# Substitutions in a nanobody against S-adenosylmethionine decarboxylase proenzyme

The site on this betaproteobacterial S-adenosylmethionine decarboxylase proenzyme poses a mixed chemical problem. A helix and neighboring strands present hydrophobic side chains among charged ones, beside a polar loop. A binder has to cover this surface while compensating any polar groups it takes out of water.

Target sequence: MQLAGQHCLLDVSGIDIEWAKDAVRIEALLREVAHAAGATIINSHFHTFGAGGGVTGVLLLAESHISIHTWPEHAYAALDIFMCGSHQIELALCLLKSKMQSDFININMINRGLPTNLN

Starting nanobody: QVQLQESGGGLVQPGGSLRLSCAASGGTLSDYAMSWVRQAPGEGREWVSSISKYDGSAFYADSVKGRFTIARDNVKNTLYLLMDSLKSDDTAVYYCAKLVIDSNNNLVLHWGQGTQVTVSS

Co-folded model of the target and the binder:
């Protein structure tokens, strides 16, 4: 009987437009977020669409992941953070909120894992 | 709701030491993962250190690793940041931080007024 963790879906609005186009700065922030939560980074892949387009990317962690897709034309990013242990995701969210220059971050949290007994 | 109050800052010479405190009221500090963040004038917020609620594991930014120690005293309901070998780059307002999700599912940081640390040359 074990649970995988929490999956956090984030809608981030009012972000800095130049940041939203910059895969290097985006990756740097997500690496700092993972480090603050005590996660071990395995690998990453970030793709820039170029010419004013956004970034899509993933940061692979030993027991979880973080992904992002940005829309500079809407000053918006969609992030998801999957982490084992609720304290790790709370630390990740705290740093993310403290570092992102955004107007609002809306969150939907989903518990992941095998169901125990449904009825 | 948890209320946080930072203290212990001050003026110190390079190489000196300080201990910051973060007193919590209205809730139990050990129920939460806690962080220290800092902000120098004209700069963005910088994460300093975090402590896990589950096993007390501590994590540090590279800029402070080996010099700062985060600790929690559950009896006093207080978080500490022990700062050694202070440098001018450590000058900032220091905050202890807890994340709150409000009734509209918006992320809101909860921290006190902060405590000023000034390392003068």
């Amino acid at each position: 009987m074990q649970l995988a963790g929490q999956h956090c879906l984030l809608d981030v609005s009012g972000i800095d437009i130049e940041w939203a186009k910059d895969a290097v700065r985006i990756e740097a922030l997500l690496r700092e977020v993972a480090h603050a939560a005590g996660a071990t980074i395995i690998n990453s892949h970030f793709h820039t669409f170029g010419a004013g387009g956004g970034v899509t990317g993933v940061l692979l962690l030993a027991e979880s992941h973080i992904s992002i897709h940005t829309w500079p034309e809407h000053a918006y990013a969609a992030l998801d953070i999957f982490m084992c242990g609720s304290h790790q995701i709370e630390l990740a969210l705290c740093l993310l909120k403290s570092k992102m220059q955004s107007d609002f971050i809306n969150i939907n949290m989903i518990n992941r894992g095998l169901p125990t007994n449904l009825n | 709701q948890v209320q946080l109050q930072e203290s212990g800052g001050g003026l110190v010479q390079p190489g000196g030491s300080l201990r910051l405190s973060c007193a919590a009221s209205g809730g139990t500090l050990s129920d939460y993962a806690m962080s220290w963040v800092r902000q120098a004038p004209g700069e963005g917020r910088e994460w300093v250190s975090s402590i896990s609620k589950y096993d007390g594991s501590a994590f540090y930014a590279d800029s402070v690793k080996g010099r700062f120690t985060i600790a929690r005293d559950n009896v006093k309901n207080t978080l500490y940041l022990l700062m050694d070998s202070l440098k001018s780059d450590d000058t900032a307002v220091y905050y202890c931080a807890k994340l709150v999700i409000d009734s509209n599912n918006n992320l809101v940081l909860h921290w006190g007024q902060g405590t000023q640390v000034t390392v003068s040359s």

Every structure and effect on binding here is a model's prediction, not a measurement. Numbering is sequential along each chain, rather than by antibody convention. All substitutions are in the binder, and each mutant is compared with the parent sequence, the best design so far.

## 1. Positions 29, 33, 57 and 108

The first mutant changes leucine 29 to isoleucine, alanine 33 to valine, serine 57 to threonine and valine 108 to alanine. Only Ala33, in CDR1, reaches the target, grazing its Glu90 and Leu91. The ranking is about level, so the parent sequence stays. Val33 rests against those helix residues and Ala108 brushes target Lys97, but binder Ser52 leaves target His87, perhaps offsetting the gain.

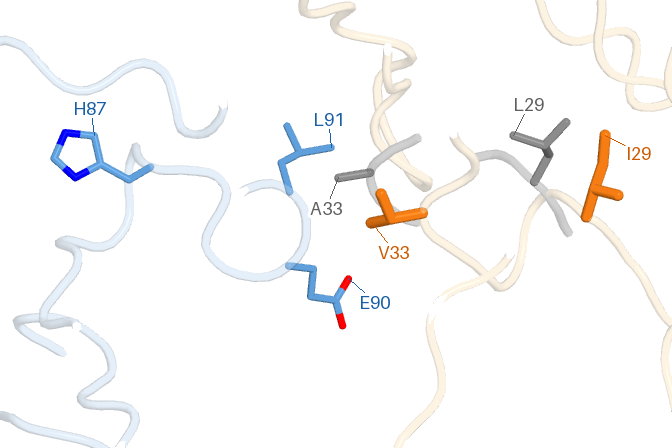
Alanine 33 to valine and leucine 29 to isoleucine, with old side chains gray, new ones orange, and target His87, Glu90 and Leu91 blue. These views use one predicted model apiece and draw its polar contacts as dashes; a bond that most other predictions lack is treated as absent in the text.

## 2. Position 50

Serine 50 to lysine replaces a small CDR2 residue lying against target Leu91. This mutant ranks far lower. No reliable binding pose emerges, possibly because a long, charged side chain cannot fit against the helix.

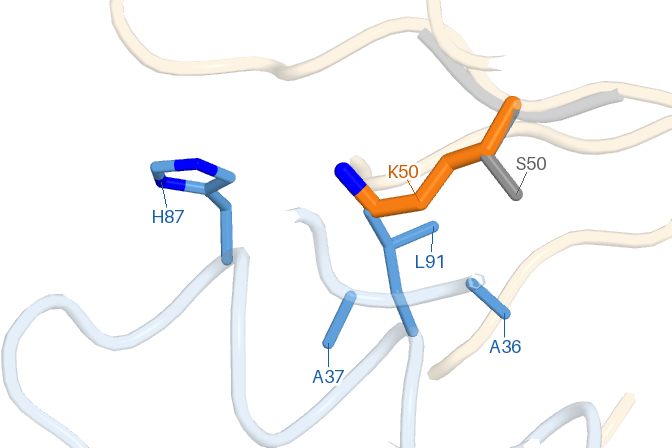
Serine 50 to lysine, laid onto the parent's pose, with target Ala36, His87 and Leu91.

## 3. Positions 54 and 99

Tyrosine 54 to leucine accompanies leucine 99 to asparagine. Tyr54, in CDR2, covers target Ser86 and His87; Leu99, in CDR3, meets target Leu93, Cys94 and Lys97. The modelled interface deteriorates. Leu54 only skims target Gln88, while Asn99 hydrogen-bonds to the target's Glu90 backbone but loses its Lys97. An amide may be a poor partner for this largely nonpolar patch.

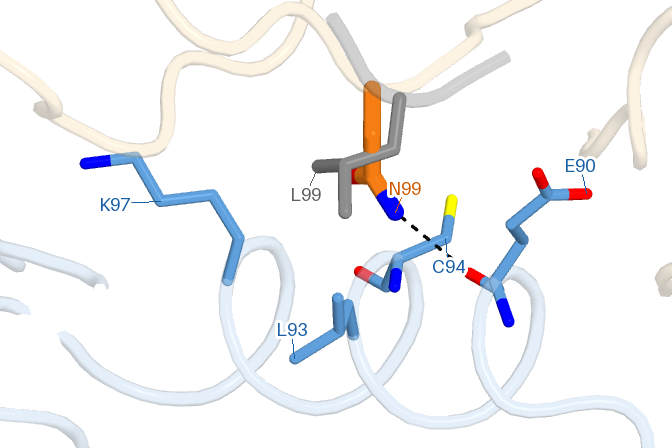
Leucine 99 to asparagine, with target Glu90, Leu93, Cys94 and Lys97.

## 4. Positions 32, 53, 99 and 104

This mutant combines tyrosine 32 to leucine, lysine 53 to isoleucine, leucine 99 to tyrosine and asparagine 104 to isoleucine. Tyr32 has no lasting contact, Lys53 grazes target Glu90, Leu99 lies on the helix, and Asn104's backbone hydrogen-bonds to target Asn106. The combination is computed to be unfavorable. Tyr99 contacts target Glu90 and Cys94, and Ile104 meets target Phe104. Lost hydrogen bonds to target Asn106 may contribute.

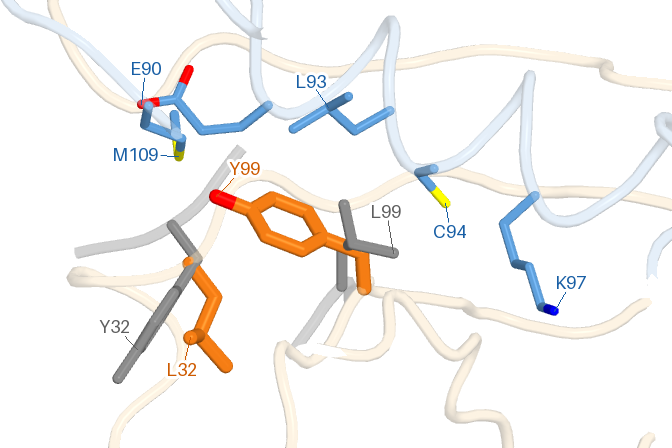
Leucine 99 to tyrosine and tyrosine 32 to leucine, with target Glu90, Leu93 and Cys94.

## 5. Position 54

Tyrosine 54 to valine removes the ring covering target Ser86 and His87. The modelled interaction is essentially unchanged, and the parent sequence stays. Val54 merely brushes target Glu90, suggesting that the ring adds little.

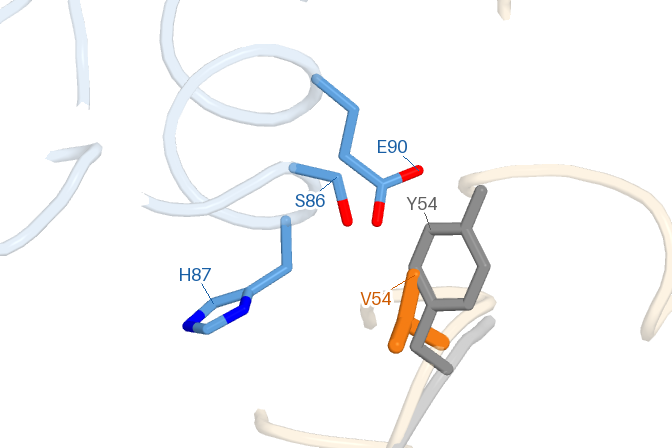
Tyrosine 54 to valine, the parent laid onto the new pose, with target Ser86, His87 and Glu90.

## 6. Positions 29, 33, 57 and 106

Leucine 29 to isoleucine, alanine 33 to valine and serine 57 to threonine now accompany asparagine 106 to leucine. Ala33 grazes the helix, and binder Asn106, in CDR3, hydrogen-bonds to the target's own Asn106. Ranking about the same, the mutant is not kept. Val33 again meets target Glu90 and Leu91, while Leu106 lies against target Phe104 and Asn106.

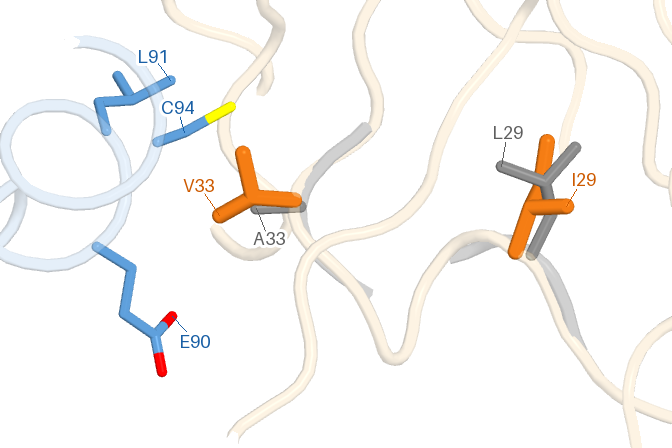
Alanine 33 to valine and leucine 29 to isoleucine, the parent laid onto the new pose, with target Glu90, Leu91 and Cys94.

## 7. Position 106

Asparagine 106 to leucine alone replaces that partner of target Asn106. The modelled interaction gets weaker. Leucine's contact with target Phe104 and Asn106 apparently does not repay the hydrogen bond in this parent, so the other substitutions in mutant 6 may compensate.

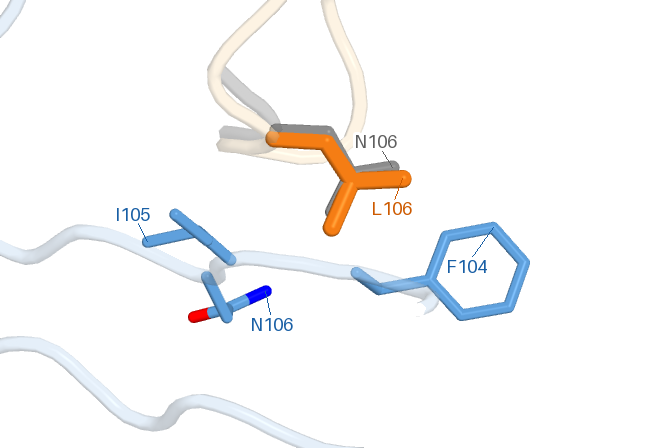
Asparagine 106 to leucine, with target Phe104, Ile105 and Asn106.

## 8. Positions 99 and 107

Leucine 99 to histidine, on the helix, comes with leucine 107 to arginine. Leu107, in CDR3, sits among target Leu93, Lys97, Ile105 and Ile107, pairing backbones with that Ile105. The mutant ranks lower. The pose changes: His99 meets target Glu90 and Leu91, while Arg107 hydrogen-bonds to target Gln6 and forms a salt bridge with target Glu90. Charge probably suits the original hydrophobic seat poorly.

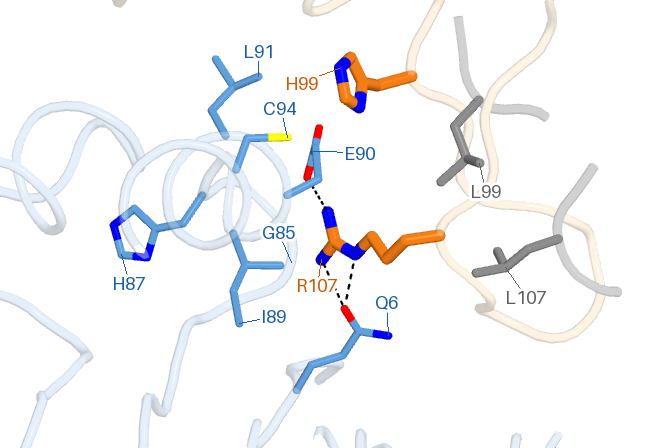
Leucine 107 to arginine and leucine 99 to histidine, the parent laid onto the new pose, with target Gln6, Ile89, Glu90 and Leu91.

## 9. Position 109

Leucine 109 to tryptophan enlarges a CDR3 residue touching target Lys97 and Ser98. The modelled interface improves, and this becomes the parent sequence. Trp109 covers target Cys94 and Lys97, and binder framework Trp47 gains target Ser98. A broad ring plausibly covers the helix more fully.

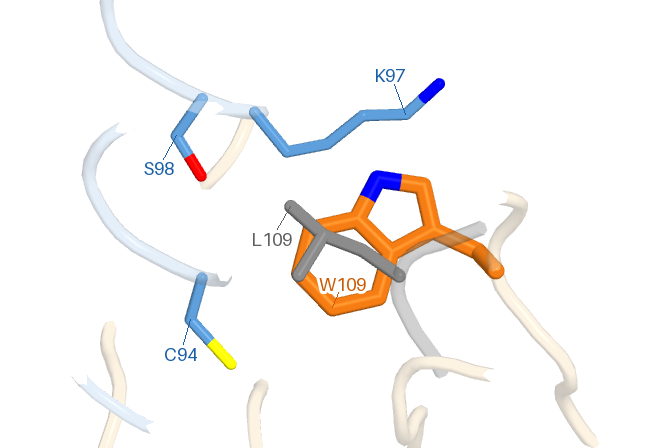
Leucine 109 to tryptophan, with target Cys94, Lys97 and Ser98.

## 10. Positions 54 and 109

Next come tyrosine 54 to arginine and tryptophan 109 to phenylalanine. Tyr54 now rests on target Gln88, and Trp109 on target Cys94 and Lys97. The mutant ranks higher, and both substitutions are carried forward. Phe109 keeps those contacts, Arg54 hydrogen-bonds to the backbone of target Gly85 and His87, and binder Asp55 bonds to target Gln88. Arginine's donors likely suit the loop's carbonyls, although neither substitution is isolated.

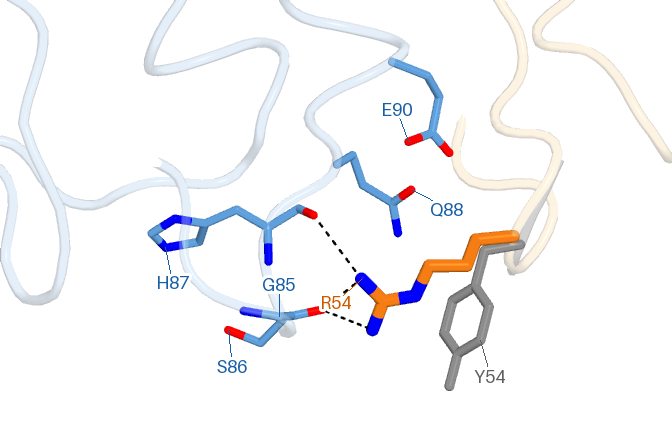
Tyrosine 54 to arginine, the parent laid onto the new pose, with target Gly85, His87 and Gln88.

## 11. Positions 54, 55, 104 and 107

The substitutions are arginine 54 to tyrosine, aspartate 55 to glutamate, asparagine 104 to histidine and leucine 107 to tyrosine. Arg54 and Asp55 hydrogen-bond to the target loop and Asn104 to target Asn106, while Leu107 contacts target Leu93 and Ile105. The set is computed to be highly unfavorable. With no dependable pose, contacts cannot explain the result.

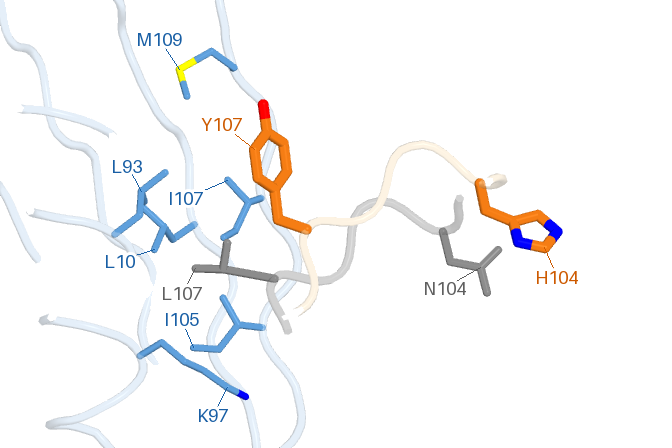
Leucine 107 to tyrosine and asparagine 104 to histidine, with target Leu93, Lys97, Ile105 and Ile107.

## 12. Positions 52, 104, 106 and 108

Serine 52 to glutamate joins asparagine 104 to tyrosine, asparagine 106 to threonine and valine 108 to threonine. Ser52 hydrogen-bonds to target Gln88 and Glu90, and Asn104's backbone to target Asn106; the others now make only glancing contact. The modelled interface deteriorates sharply. Tyr104 keeps the backbone bond, but Glu52 scarcely reaches target Gln88. Lost hydrogen bonds and repulsion from target Glu90 are plausible causes.

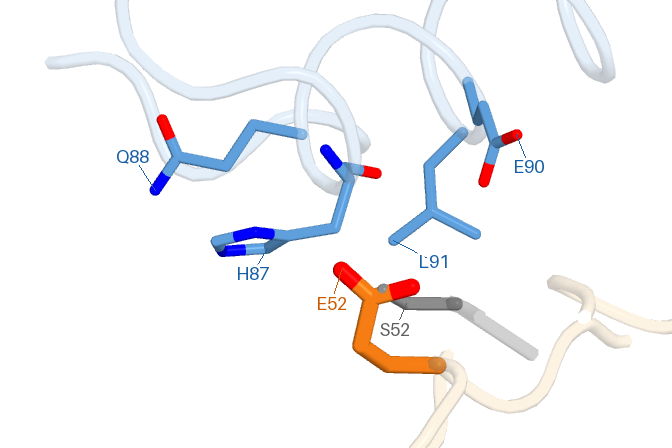
Serine 52 to glutamate, with target Gln88, Glu90 and Leu91.

## 13. Positions 33, 50, 99 and 106

This mutant carries alanine 33 to valine, serine 50 to threonine, leucine 99 to phenylalanine and asparagine 106 to arginine. Ala33 touches target Glu90, Ser50 target Cys94, and Leu99 target Leu93, Cys94 and Lys97; binder Asn106 skims the strand. The modelled interaction gets stronger, and all four enter the parent sequence.

Val33 spans target Glu90, Leu91 and Cys94, Thr50 reaches target Leu95, Phe99 covers target Leu93 and Cys94, and Arg106 lies on target Phe104. Modest enlargements probably fill space along the helix, but the credit is shared.

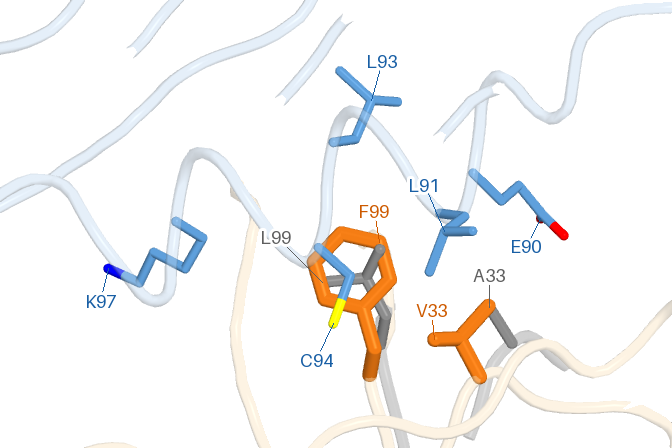
Leucine 99 to phenylalanine and alanine 33 to valine, with target Glu90, Leu91, Leu93 and Cys94.

## 14. Position 107

Leucine 107 to glutamine alters the residue among target Leu93, Lys97, Ile105 and Ile107. The mutant ranks far lower. Gln107 touches target Lys97, Phe104 and Ile107, but loses target Leu93 and the backbone pairing with target Ile105. This isolated substitution suggests that the junction of helix and strand needs a nonpolar occupant.

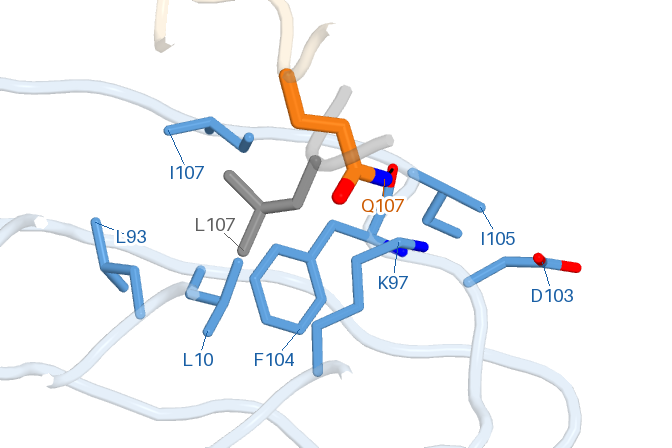
Leucine 107 to glutamine, with target Leu93, Lys97, Phe104, Ile105 and Ile107.

## 15. Positions 35, 54, 99 and 107

Serine 35 to arginine accompanies arginine 54 to tyrosine, phenylalanine 99 to methionine and leucine 107 to tryptophan. Ser35 grazes target Cys94, Arg54 bonds to the target's Ser86 backbone, Phe99 covers the helix, and Leu107 bridges helix and strand. The modelled interaction gets much weaker. Arg35 hydrogen-bonds to target Ser98, yet Tyr54 loses the loop bond, Met99 loses target Leu93, and Trp107, perhaps too bulky, loses the backbone pairing.

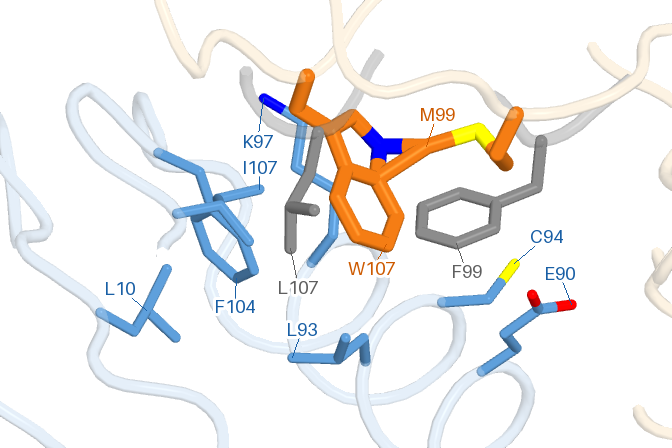
Leucine 107 to tryptophan and phenylalanine 99 to methionine, with target Leu93, Cys94 and Ile107.

## 16. Positions 33 and 99

Valine 33 to arginine and phenylalanine 99 to isoleucine replace residues that together cover target Glu90, Leu91, Leu93 and Cys94. The pair is computed to be strongly unfavorable. Arg33 gains a salt bridge to target Glu90, and Ile99 touches target Cys94 and Lys97. Neither reaches the target leucines, a loss the salt bridge apparently cannot offset.

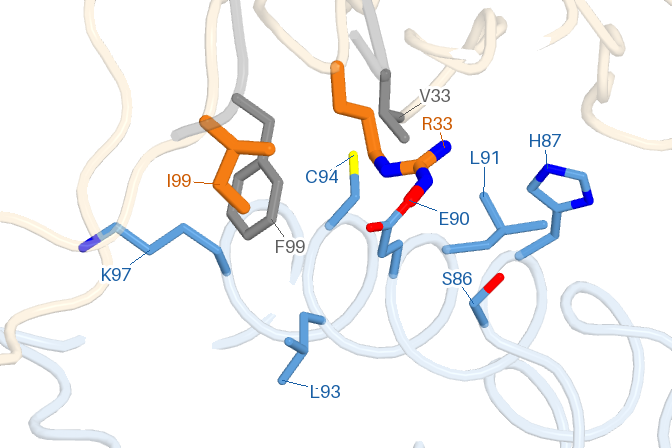
Valine 33 to arginine and phenylalanine 99 to isoleucine, with target Glu90, Leu91, Leu93 and Cys94.

## 17. Positions 50 and 99

Threonine 50 to serine and phenylalanine 99 to methionine alter the residues on target Leu95 and on target Leu93 and Cys94, respectively. The modelled interface deteriorates greatly. Ser50 only brushes the helix; Met99 keeps the ring's partners and adds target Glu90, but binder Asn105 and Leu107 lose their packing against target Ile107. Shape and rigidity may matter more than simply touching.

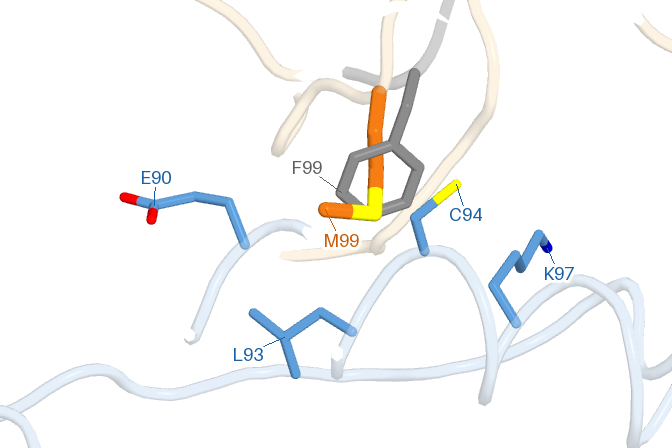
Phenylalanine 99 to methionine, with target Glu90, Leu93 and Cys94.

## 18. Positions 54 and 99

Arginine 54 to tyrosine and phenylalanine 99 to leucine restore starting residues. Arg54 engages target Ser86 and Gln88, and Phe99 target Leu93 and Cys94. The mutant ranks much lower. Leu99 keeps those helix contacts and adds target Lys97, whereas Tyr54 just grazes target Glu90. The lost loop hydrogen bond likely contributes, though its effect cannot be separated from the ring's removal.

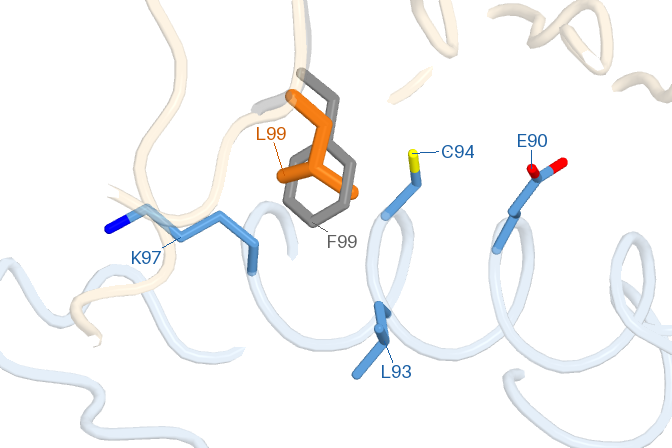
Phenylalanine 99 to leucine, with target Leu93, Cys94 and Lys97.

## The resulting design

Mutant 13 is the overall best, ranking far higher than the start, with a confidently predicted interface. It differs from the start by Val33, Thr50, Arg54, Phe99, Arg106 and Phe109.

Final sequence: QVQLQESGGGLVQPGGSLRLSCAASGGTLSDYVMSWVRQAPGEGREWVSTISKRDGSAFYADSVKGRFTIARDNVKNTLYLLMDSLKSDDTAVYYCAKFVIDSNNRLVFHWGQGTQVTVSS

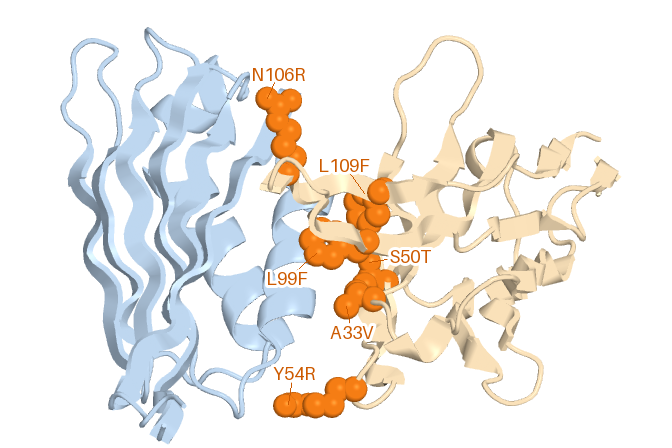
The final complex, with the target pale blue, the binder pale orange and side chains that differ from the start as orange spheres.

## What this target wants

The predictions favor leucine at binder position 107, seated between helix and strand, with the backbones of binder residues 105 and 107 paired to that strand. Along the helix, they favor aromatic rings at binder positions 109 and, less directly, 99, where phenylalanine is preferred, together with compact Val33 and Thr50. Binder Trp47 and Phe59 also cover the helix but are untested.

At the polar edge, the favored binder offers Arg54 to the loop backbone, Ser52 and Asp55 to target Gln88, and Lys53 to target Glu90.

The predictions most directly disfavor lysine at binder position 50 and glutamine at 107. Combined substitutions also argue against charged or bulky residues at 107, polar or flexible ones at 99, arginine at 33 and glutamate at 52, even where a new hydrogen bond or salt bridge appears.